# Mutating an antibody Fv against a plasmid stabilization protein

The target was a small plasmid stabilization system protein from Desulfovibrionaceae. The binding site lay mostly along its helices, where hydrophobic side chains sat among charged ones.

Target sequence: MLIKWAESAHRDIAAILRYFIEIQEKDVGQHLVKRLFATVDILAEFPNSGRPGQVKGTRELVIPDQSYVLVYKVTDHVEIARVLHSRQRWP

Starting Fv: VH: EVKLVESGGGLVKPGGSLKLSCAASGFTISDSIMSWVRQTPEKRLEWVATIYVPYGIIYSLDSVKGRFTFFRDNARNTLYLQMSSLRSEDTAMYFCSRKETSISLAYWGQGTLVTVSS VL: DVLMTQTPLSLPVGLGDQASISCRSSQSLLLSPDFNLLEWYLQKPGQSPKLLIYKASNRFSGVPDRFSGSGSGTDFTLKISRVEAEDLGVYYCFQGLLDPSTFGGGTKLEIK

This is the structural model for those sequences.
Amino acid sequence: MLIKWAESAHRDIAAILRYFIEIQEKDVGQHLVKRLFATVDILAEFPNSGRPGQVKGTRELVIPDQSYVLVYKVTDHVEIARVLHSRQRWP
Amino acid sequence: EVKLVESGGGLVKPGGSLKLSCAASGFTISDSIMSWVRQTPEKRLEWVATIYVPYGIIYSLDSVKGRFTFFRDNARNTLYLQMSSLRSEDTAMYFCSRKETSISLAYWGQGTLVTVSS
Amino acid sequence: DVLMTQTPLSLPVGLGDQASISCRSSQSLLLSPDFNLLEWYLQKPGQSPKLLIYKASNRFSGVPDRFSGSGSGTDFTLKISRVEAEDLGVYYCFQGLLDPSTFGGGTKLEIK
Repeated sequence: MLIKWAESAHRDIAAILRYFIEIQEKDVGQHLVKRLFATVDILAEFPNSGRPGQVKGTRELVIPDQSYVLVYKVTDHVEIARVLHSRQRWP
Repeated sequence: EVKLVESGGGLVKPGGSLKLSCAASGFTISDSIMSWVRQTPEKRLEWVATIYVPYGIIYSLDSVKGRFTFFRDNARNTLYLQMSSLRSEDTAMYFCSRKETSISLAYWGQGTLVTVSS
Repeated sequence: DVLMTQTPLSLPVGLGDQASISCRSSQSLLLSPDFNLLEWYLQKPGQSPKLLIYKASNRFSGVPDRFSGSGSGTDFTLKISRVEAEDLGVYYCFQGLLDPSTFGGGTKLEIK
């Protein structure tokens, strides 16, 4: 199944990377992005792996061993909508 | 059709520099996750680097950090590897490769040979 | 670093024989249930490596069904049920999950 990325998800990733640079933990942010892309690859094969999301029509998948959640939609493809810290307010 | 073409290899003395190119067609490098892999004369394959191009994130072997830099030219749809302070152990065929979903090294170029010798 | 140990280093076979190649990882490559990030590549003489198997057991498009991958966690196997001349070359396992990414040492499949 094809993976597409919403612009909001790209902005979330950029913000996460800036945060880790600001706290002088650049390597942690880079490791998270590597783990994120590996987790997204799961959705290409198992698009319903995540739980039903808090926003109607979305699903949520926790990134293993990280405090982050993928918010995504499943249509004829998987669209990654957001990448959020587990303690962020959502919606 | 996805194609990758490496170039810029050659013979260089230890301590020298070379710039390798990976020209892409059939996809946009700026949206891609790209890797460099090298094959030694003993036929051992060694991953060198992975570049998450949209984010400018670079993972590389510790042994090449500070000597190899990676950058791109979006107008030419080309990834570059600038090598400096070359050592004899850097002698290898250098390949670039593109990731696909669930596949780390889905497409490979033909390679370009780098020989570091006195 | 994650060590990827392939055995055997050289595998002489007769055409039509079964071949079996082992890859052992020093750390688990299991990302989630039934999701092992382990790949197999074949390099024929004078060519670039080409993907055969991804996620330990999935054949890439155009790969004949005589190739099969199996295993989970740290122990993986590539089998060729009936070796053909086009299958000769060097087989490599690879992991791209853990940093640094690493290849196995290779297994040369050759005619005995």

All structures and affinity outcomes here were computed, and none was checked in the lab. Each mutant was built on and compared with the parent, the best design up to that point. Numbering runs sequentially along each chain, without an antibody scheme. Binder residues are marked VH or VL, and unmarked residues belong to the target.

## VL L31E

VL Leu31, in CDR-L1, rested against Ala38 and Ile42. Replacing it with glutamate was expected to reduce affinity. The new side chain formed a salt bridge with Arg35 and still reached Ile42, but lost Ala38. An exposed ion pair probably could not repay the cost of putting a charge on a hydrophobic patch.

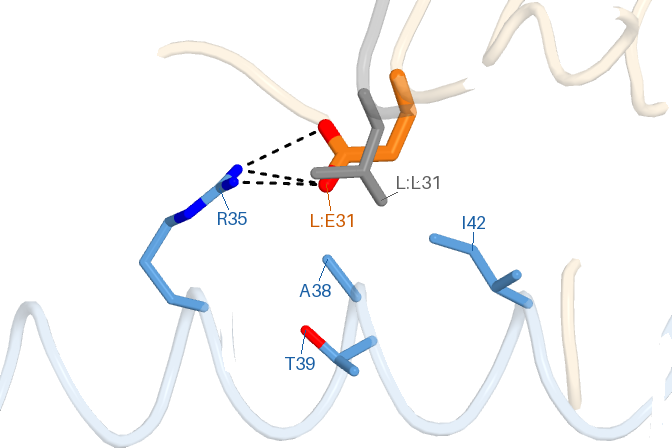
VL L31E near Arg35, Ala38 and Ile42, with the old side chain in gray, the new one in orange and target residues in blue. Only one of the repeated predictions is pictured each time, with dashes for its possible hydrogen bonds; only those that persist from model to model count as bonds in the text.

## VH P54K, VH T101Y and VL L31F

VH Pro54, in CDR-H2, had no consistent contact, VH Thr101, in CDR-H3, leaned on Asp41, and VL Leu31 covered Ala38 and Ile42. Together, these mutations were expected to enhance affinity greatly, and the mutant became the parent.

VH Lys54 met His10, while VH Tyr101 reached Ala44 and Ile3, hydrogen bonding to the latter's backbone. VL Phe31 kept the leucine's partners and added Arg35, Thr39 and Pro64. Broader coverage likely helped, though no single mutation could take the credit.

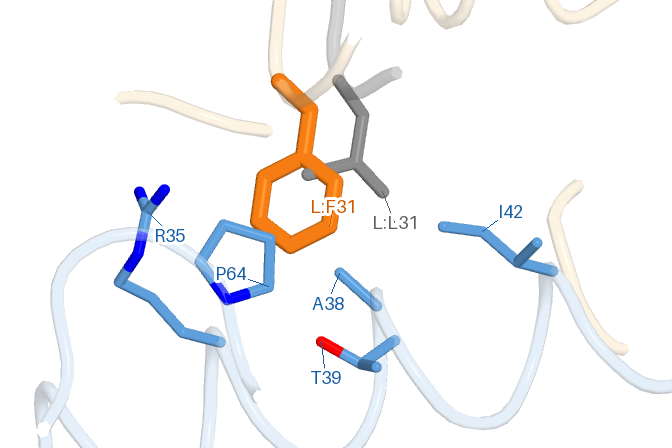
VL L31F with Arg35, Ala38, Thr39, Ile42 and Pro64.

## VH Y52R

VH Tyr52, in CDR-H2, lay against Val33 and Phe37. Arginine here was expected to reduce affinity sharply. It gave up both contacts for a salt bridge with Asp41, which had already paired with VH Lys99 in the starting design. Another positive charge was apparently a poor trade for a ring on hydrophobic surface.

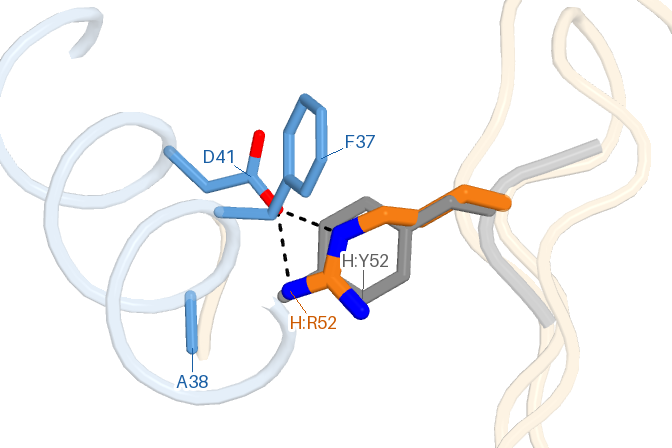
VH Y52R near Phe37, Ala38 and Asp41, with the old binder laid onto the new pose.

## VH Y55S, VH Y101S and VL L97M

VH Tyr55 hydrogen bonded to His10 and covered Ile13, Leu17 and Phe37. VH Tyr101 held Ile3 and Ala44, while VL Leu97, in CDR-L3, only grazed Lys34 and Arg35. The combination was expected to reduce affinity severely. No reliable binding geometry emerged, so there were no new contacts to read. Shrinking two tyrosines to serine plausibly removed too much interface.

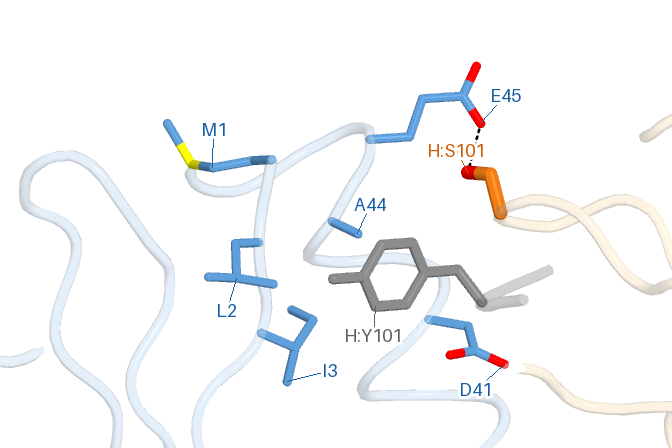
VH Y101S with Ile3, Asp41, Ala44 and Glu45.

## VH K54L, VH Y101H and VL L97E

In the parent, VH Lys54 touched His10, VH Tyr101 engaged Ile3 and Ala44, and VL Leu97 skimmed Lys34 and Arg35. Changing all three was expected to reduce affinity.

VL Glu97 gained a salt bridge with Arg35 and a backbone hydrogen bond to Lys34. However, VH Leu54 hardly reached His10, and VH His101 merely brushed Asp41. The added polar contacts may not have covered the lost packing.

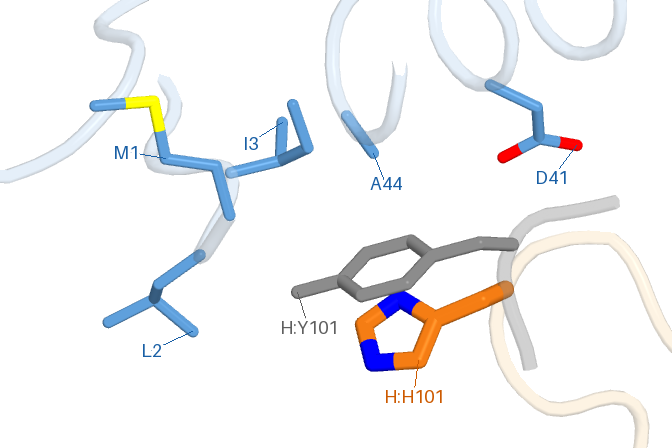
VH Y101H with Ile3, Asp41 and Ala44.

## VH K54N and VH Y101R

This pair also replaced the residues facing His10 and the Ile3–Ala44 patch. It was expected to leave affinity about unchanged, and the parent stayed.

VH Asn54 and VH Arg101 made only glancing contacts, but VH Ser102 settled against Asp41 and the VL Leu97 backbone bonded to Lys34. Those gains may have compensated, although similar ones appeared in the previous mutant. Neither the lysine nor the tyrosine seemed indispensable.

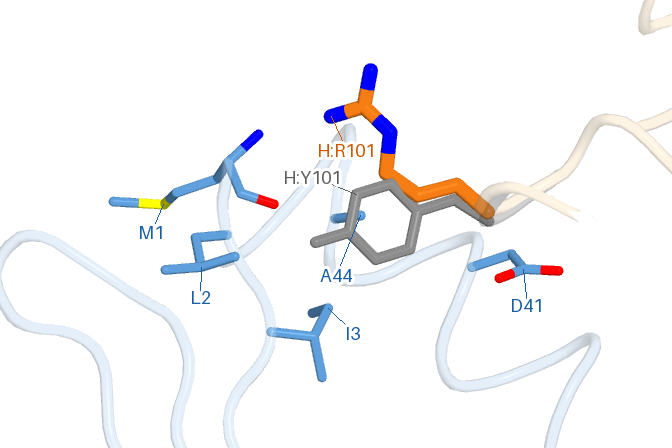
VH Y101R with Met1, Ile3, Asp41 and Ala44.

## VH Y59W

VH Tyr59, in CDR-H2, sat against Gln30 and Lys34 and hydrogen bonded to the Gln30 backbone. Tryptophan was expected to reduce affinity. It kept both neighbors and added His31, but lost the hydrogen bond. The contacts alone did not settle the cause, though the larger ring may have fitted awkwardly.

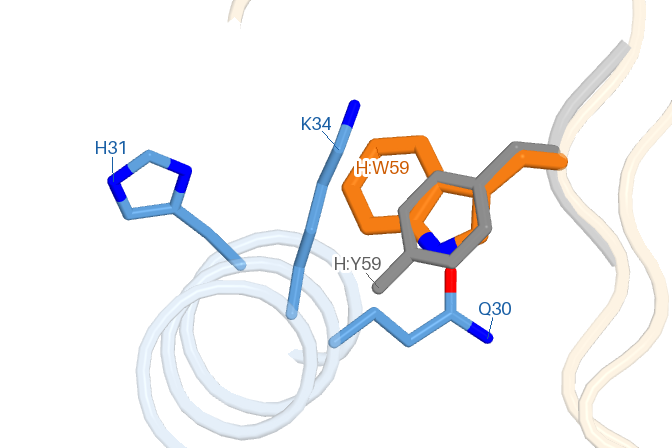
VH Y59W with Gln30, His31 and Lys34.

## VH Y52W

Here tryptophan replaced the VH Tyr52 ring on Val33 and Phe37. This mutation was expected to reduce affinity. The indole stayed on Phe37 but exchanged Val33 for Lys34, and VL Asn58 lost a hydrogen bond to Glu45. Being aromatic was apparently not enough, perhaps because the space suited a single ring.

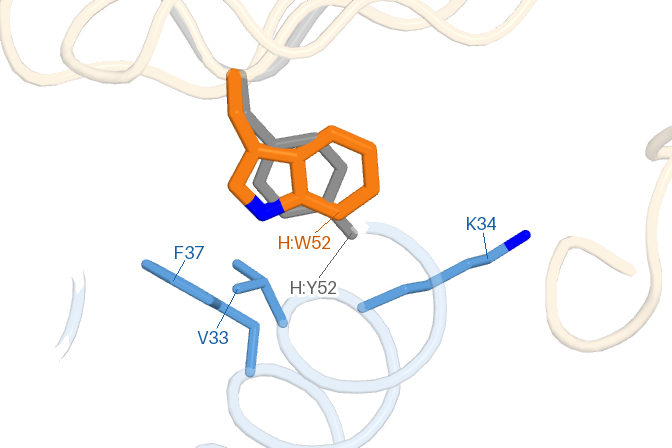
VH Y52W with Val33, Lys34 and Phe37.

## VH S102G and VL P33K

VH Ser102, in CDR-H3, made only faint contact with Asp41, and VL Pro33, in CDR-L1, had no steady partner. The double mutant was expected to enhance affinity and took over as the parent.

VH Gly102 made a backbone hydrogen bond to Asp41, while VL Lys33 stayed clear of the target. Elsewhere, VH Tyr55 reached Ala14, and VL Leu98 and VL Asp99 engaged Lys34. Both mutations could have loosened their loops and let them settle, but their effects were not separated.

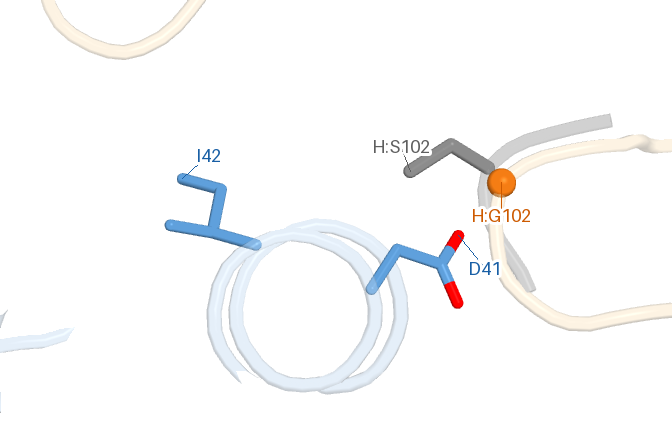
VH S102G with Asp41 and Ile42.

## VH Y52L and VH G102R

VH Tyr52 still covered Val33 and Phe37, and the VH Gly102 backbone bonded to Asp41. Substituting both was expected to reduce affinity substantially.

VH Leu52 retained only Phe37. VH Arg102 kept the backbone bond and pressed against Asp41, but the Fv shifted, losing contacts with Ala14, Lys26 and Lys34. The missing ring, the added bulk or both may have unseated it.

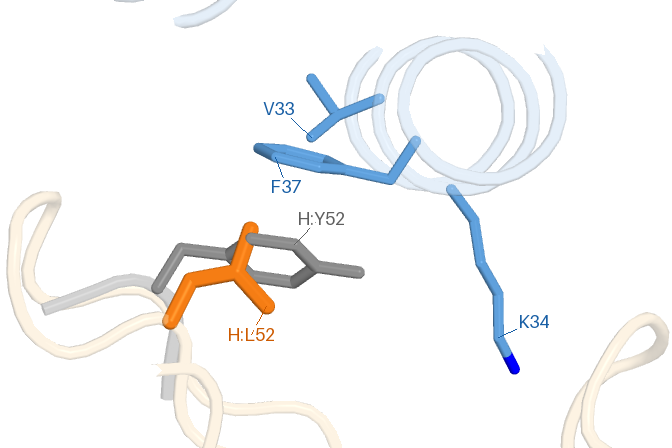
VH Y52L with Val33, Lys34 and Phe37.

## VL F31L and VL D99S

VL Phe31 spanned Arg35, Ala38, Ile42 and Pro64. VL Asp99, in CDR-L3, hydrogen bonded to Gln30 and formed a salt bridge with Lys34. These mutations were expected to reduce affinity by a wide margin.

The restored leucine reached only Ala38 and Ile42, and the serine scarcely met Lys34. Either the lost ring or the lost charge could have driven the drop.

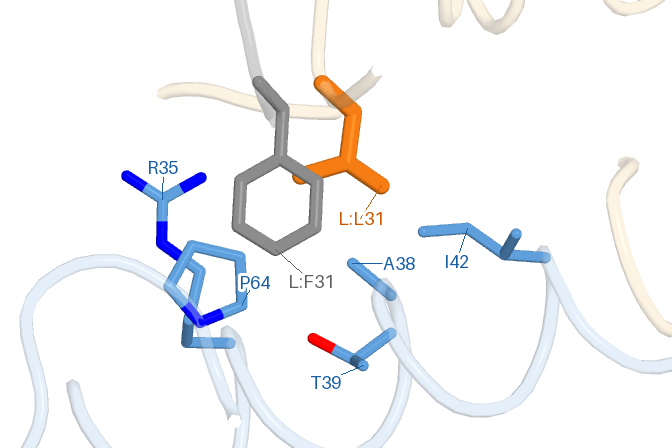
VL F31L with Arg35, Ala38, Ile42 and Pro64.

## VH Y55F, VH K99E and VL N58K

VH Tyr55 hydrogen bonded to His10 amid Ile13, Ala14 and Phe37. VH Lys99, in CDR-H3, paired with Asp41, and VL Asn58, in CDR-L2, lightly touched Glu45. The triple mutant was expected to reduce affinity drastically, and it could not be placed on the target with confidence.

Glutamate facing Asp41 would turn attraction into repulsion, making it a likely cause. The missing tyrosine hydroxyl or the new lysine could also have contributed.

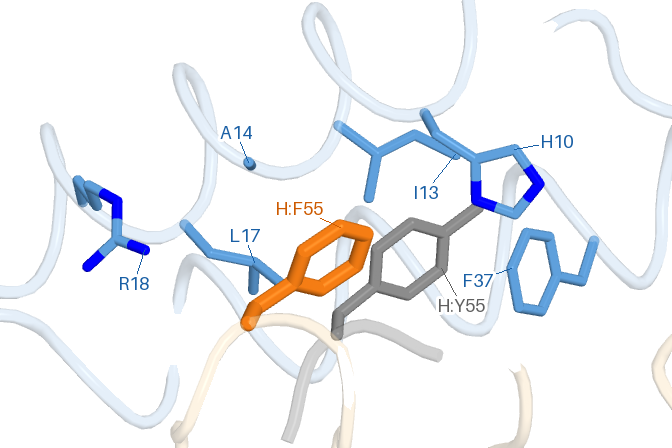
VH Y55F with His10, Ile13, Ala14, Leu17 and Phe37.

## VH Y59F

In this parent, VH Tyr59 contacted Lys26, Gln30 and Val33 and still bonded to the Gln30 backbone. Removing its hydroxyl was expected to enhance affinity, so this mutant became the parent.

The phenyl ring lay on Gln30, His31 and Lys34, while neighboring VH Tyr55 regained Leu17 and VH Ile57 regained Gln30. The hydrogen bond was apparently dispensable, and losing it may have let CDR-H2 sit more comfortably. Tryptophan had touched the same residues in an earlier parent, which suggested that ring size mattered.

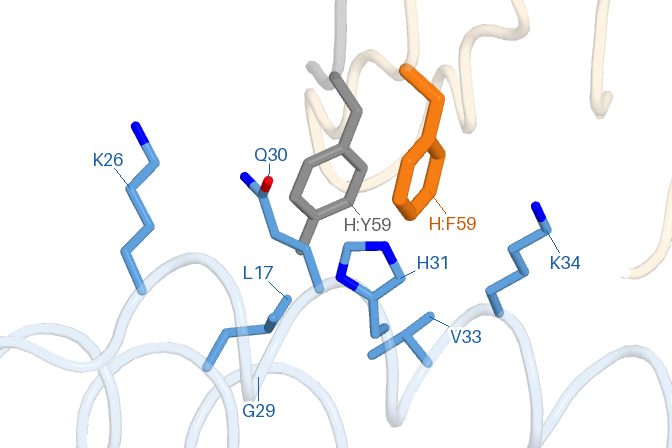
VH Y59F with Lys26, Gln30, His31, Val33 and Lys34.

## VH Y52F

VH Tyr52 now rested on Lys34 and Phe37. With phenylalanine, affinity was expected to hold roughly steady, and the parent was kept. The contacts were the same, suggesting that the six-membered ring did the work and the hydroxyl added little.

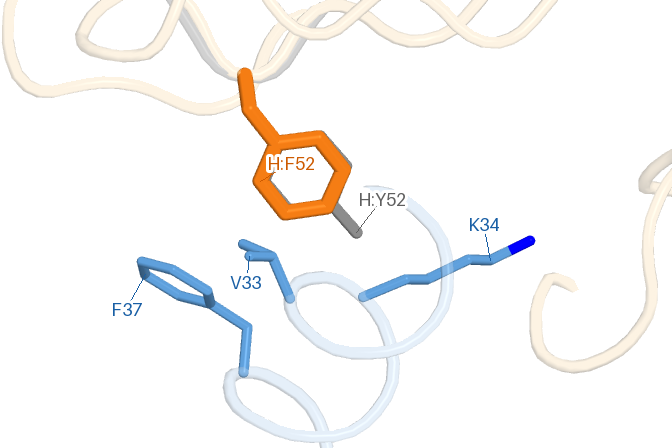
VH Y52F with Val33, Lys34 and Phe37.

## VH G102Y and VL K55W

VH Gly102 bonded to Asp41 through its backbone. VL Lys55, in CDR-L2, formed a salt bridge with Glu45 and a hydrogen bond to the Asp41 backbone. Two aromatics in their place were expected to make little difference to affinity, and were not carried forward.

VH Tyr102 covered Asp41 and Ala44 and hydrogen bonded to Glu45, while VL Trp55 spread over Asp41, Ile42, Glu45 and Phe46. The new packing seemed to balance the lost polar interactions.

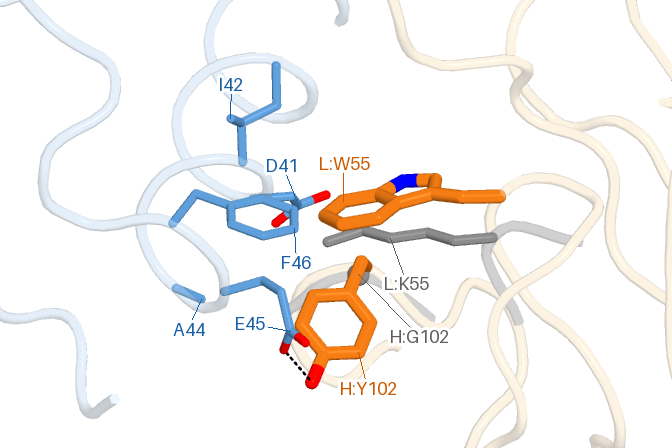
VL K55W and VH G102Y with Asp41, Ile42, Ala44, Glu45 and Phe46.

## VH I58N, VH F59L and VH G102S

VH Ile58 just brushed Gln30, VH Phe59 covered Gln30, His31 and Lys34, and VH Gly102 bonded to Asp41. This set was expected to reduce affinity.

VH Asn58 gained a backbone hydrogen bond to Gln30, but VH Leu59 lost His31 and VH Ser102 hardly met Asp41. VH Tyr101 also let go of Trp5 and Val40. These losses probably outweighed the gains, though the blame could not be divided.

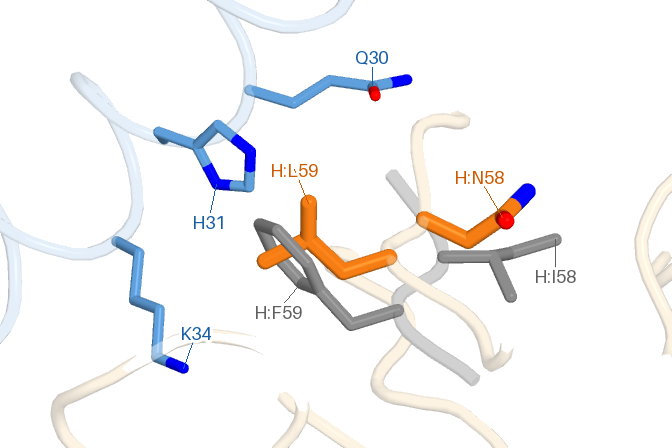
VH F59L and VH I58N with Gln30, His31 and Lys34.

## The final design

The best design carried VH P54K, Y59F, T101Y and S102G, together with VL L31F and P33K. Its interface was predicted with confidence, and it was expected to enhance affinity greatly over the starting Fv.

Final Fv: VH: EVKLVESGGGLVKPGGSLKLSCAASGFTISDSIMSWVRQTPEKRLEWVATIYVKYGIIFSLDSVKGRFTFFRDNARNTLYLQMSSLRSEDTAMYFCSRKEYGISLAYWGQGTLVTVSS VL: DVLMTQTPLSLPVGLGDQASISCRSSQSLLFSKDFNLLEWYLQKPGQSPKLLIYKASNRFSGVPDRFSGSGSGTDFTLKISRVEAEDLGVYYCFQGLLDPSTFGGGTKLEIK

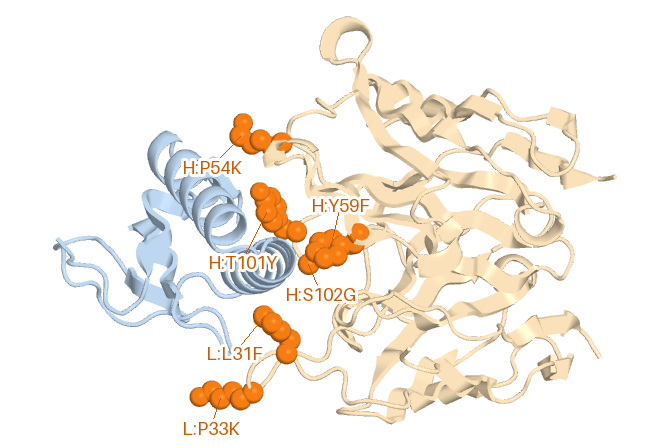
The final complex, with the target in pale blue, the binder in pale orange and side chains that differ from the start as orange spheres.

## What this target wanted from a binder

The predictions favored single aromatic rings along the helical face. VH 52 suited tyrosine or phenylalanine against Phe37, and VH 59 did best with phenylalanine over Gln30, His31 and Lys34. VL Phe31 covered the patch around Ala38 and Ile42. VH Tyr55 linked His10 to Ile13, Leu17 and Phe37, although it was never changed alone. VH Ile33, VH Ile57 and VL Phe35 supplied further hydrophobic contact.

At Asp41, the favored arrangement was a positive charge from VH Lys99 and a backbone hydrogen bond from VH Gly102. Position 102 also accepted tyrosine when VL Trp55 replaced the lysine facing Glu45. VH 54 and VH 101 were likewise tolerant, at least when changed together to asparagine and arginine.

The predictions argued against tryptophan at VH 52 or VH 59 and, less directly, against shrinking the interface rings or facing Asp41 with an acid. They also disfavored trading hydrophobic packing for a salt bridge, as with glutamate at VL 31 or arginine at VH 52.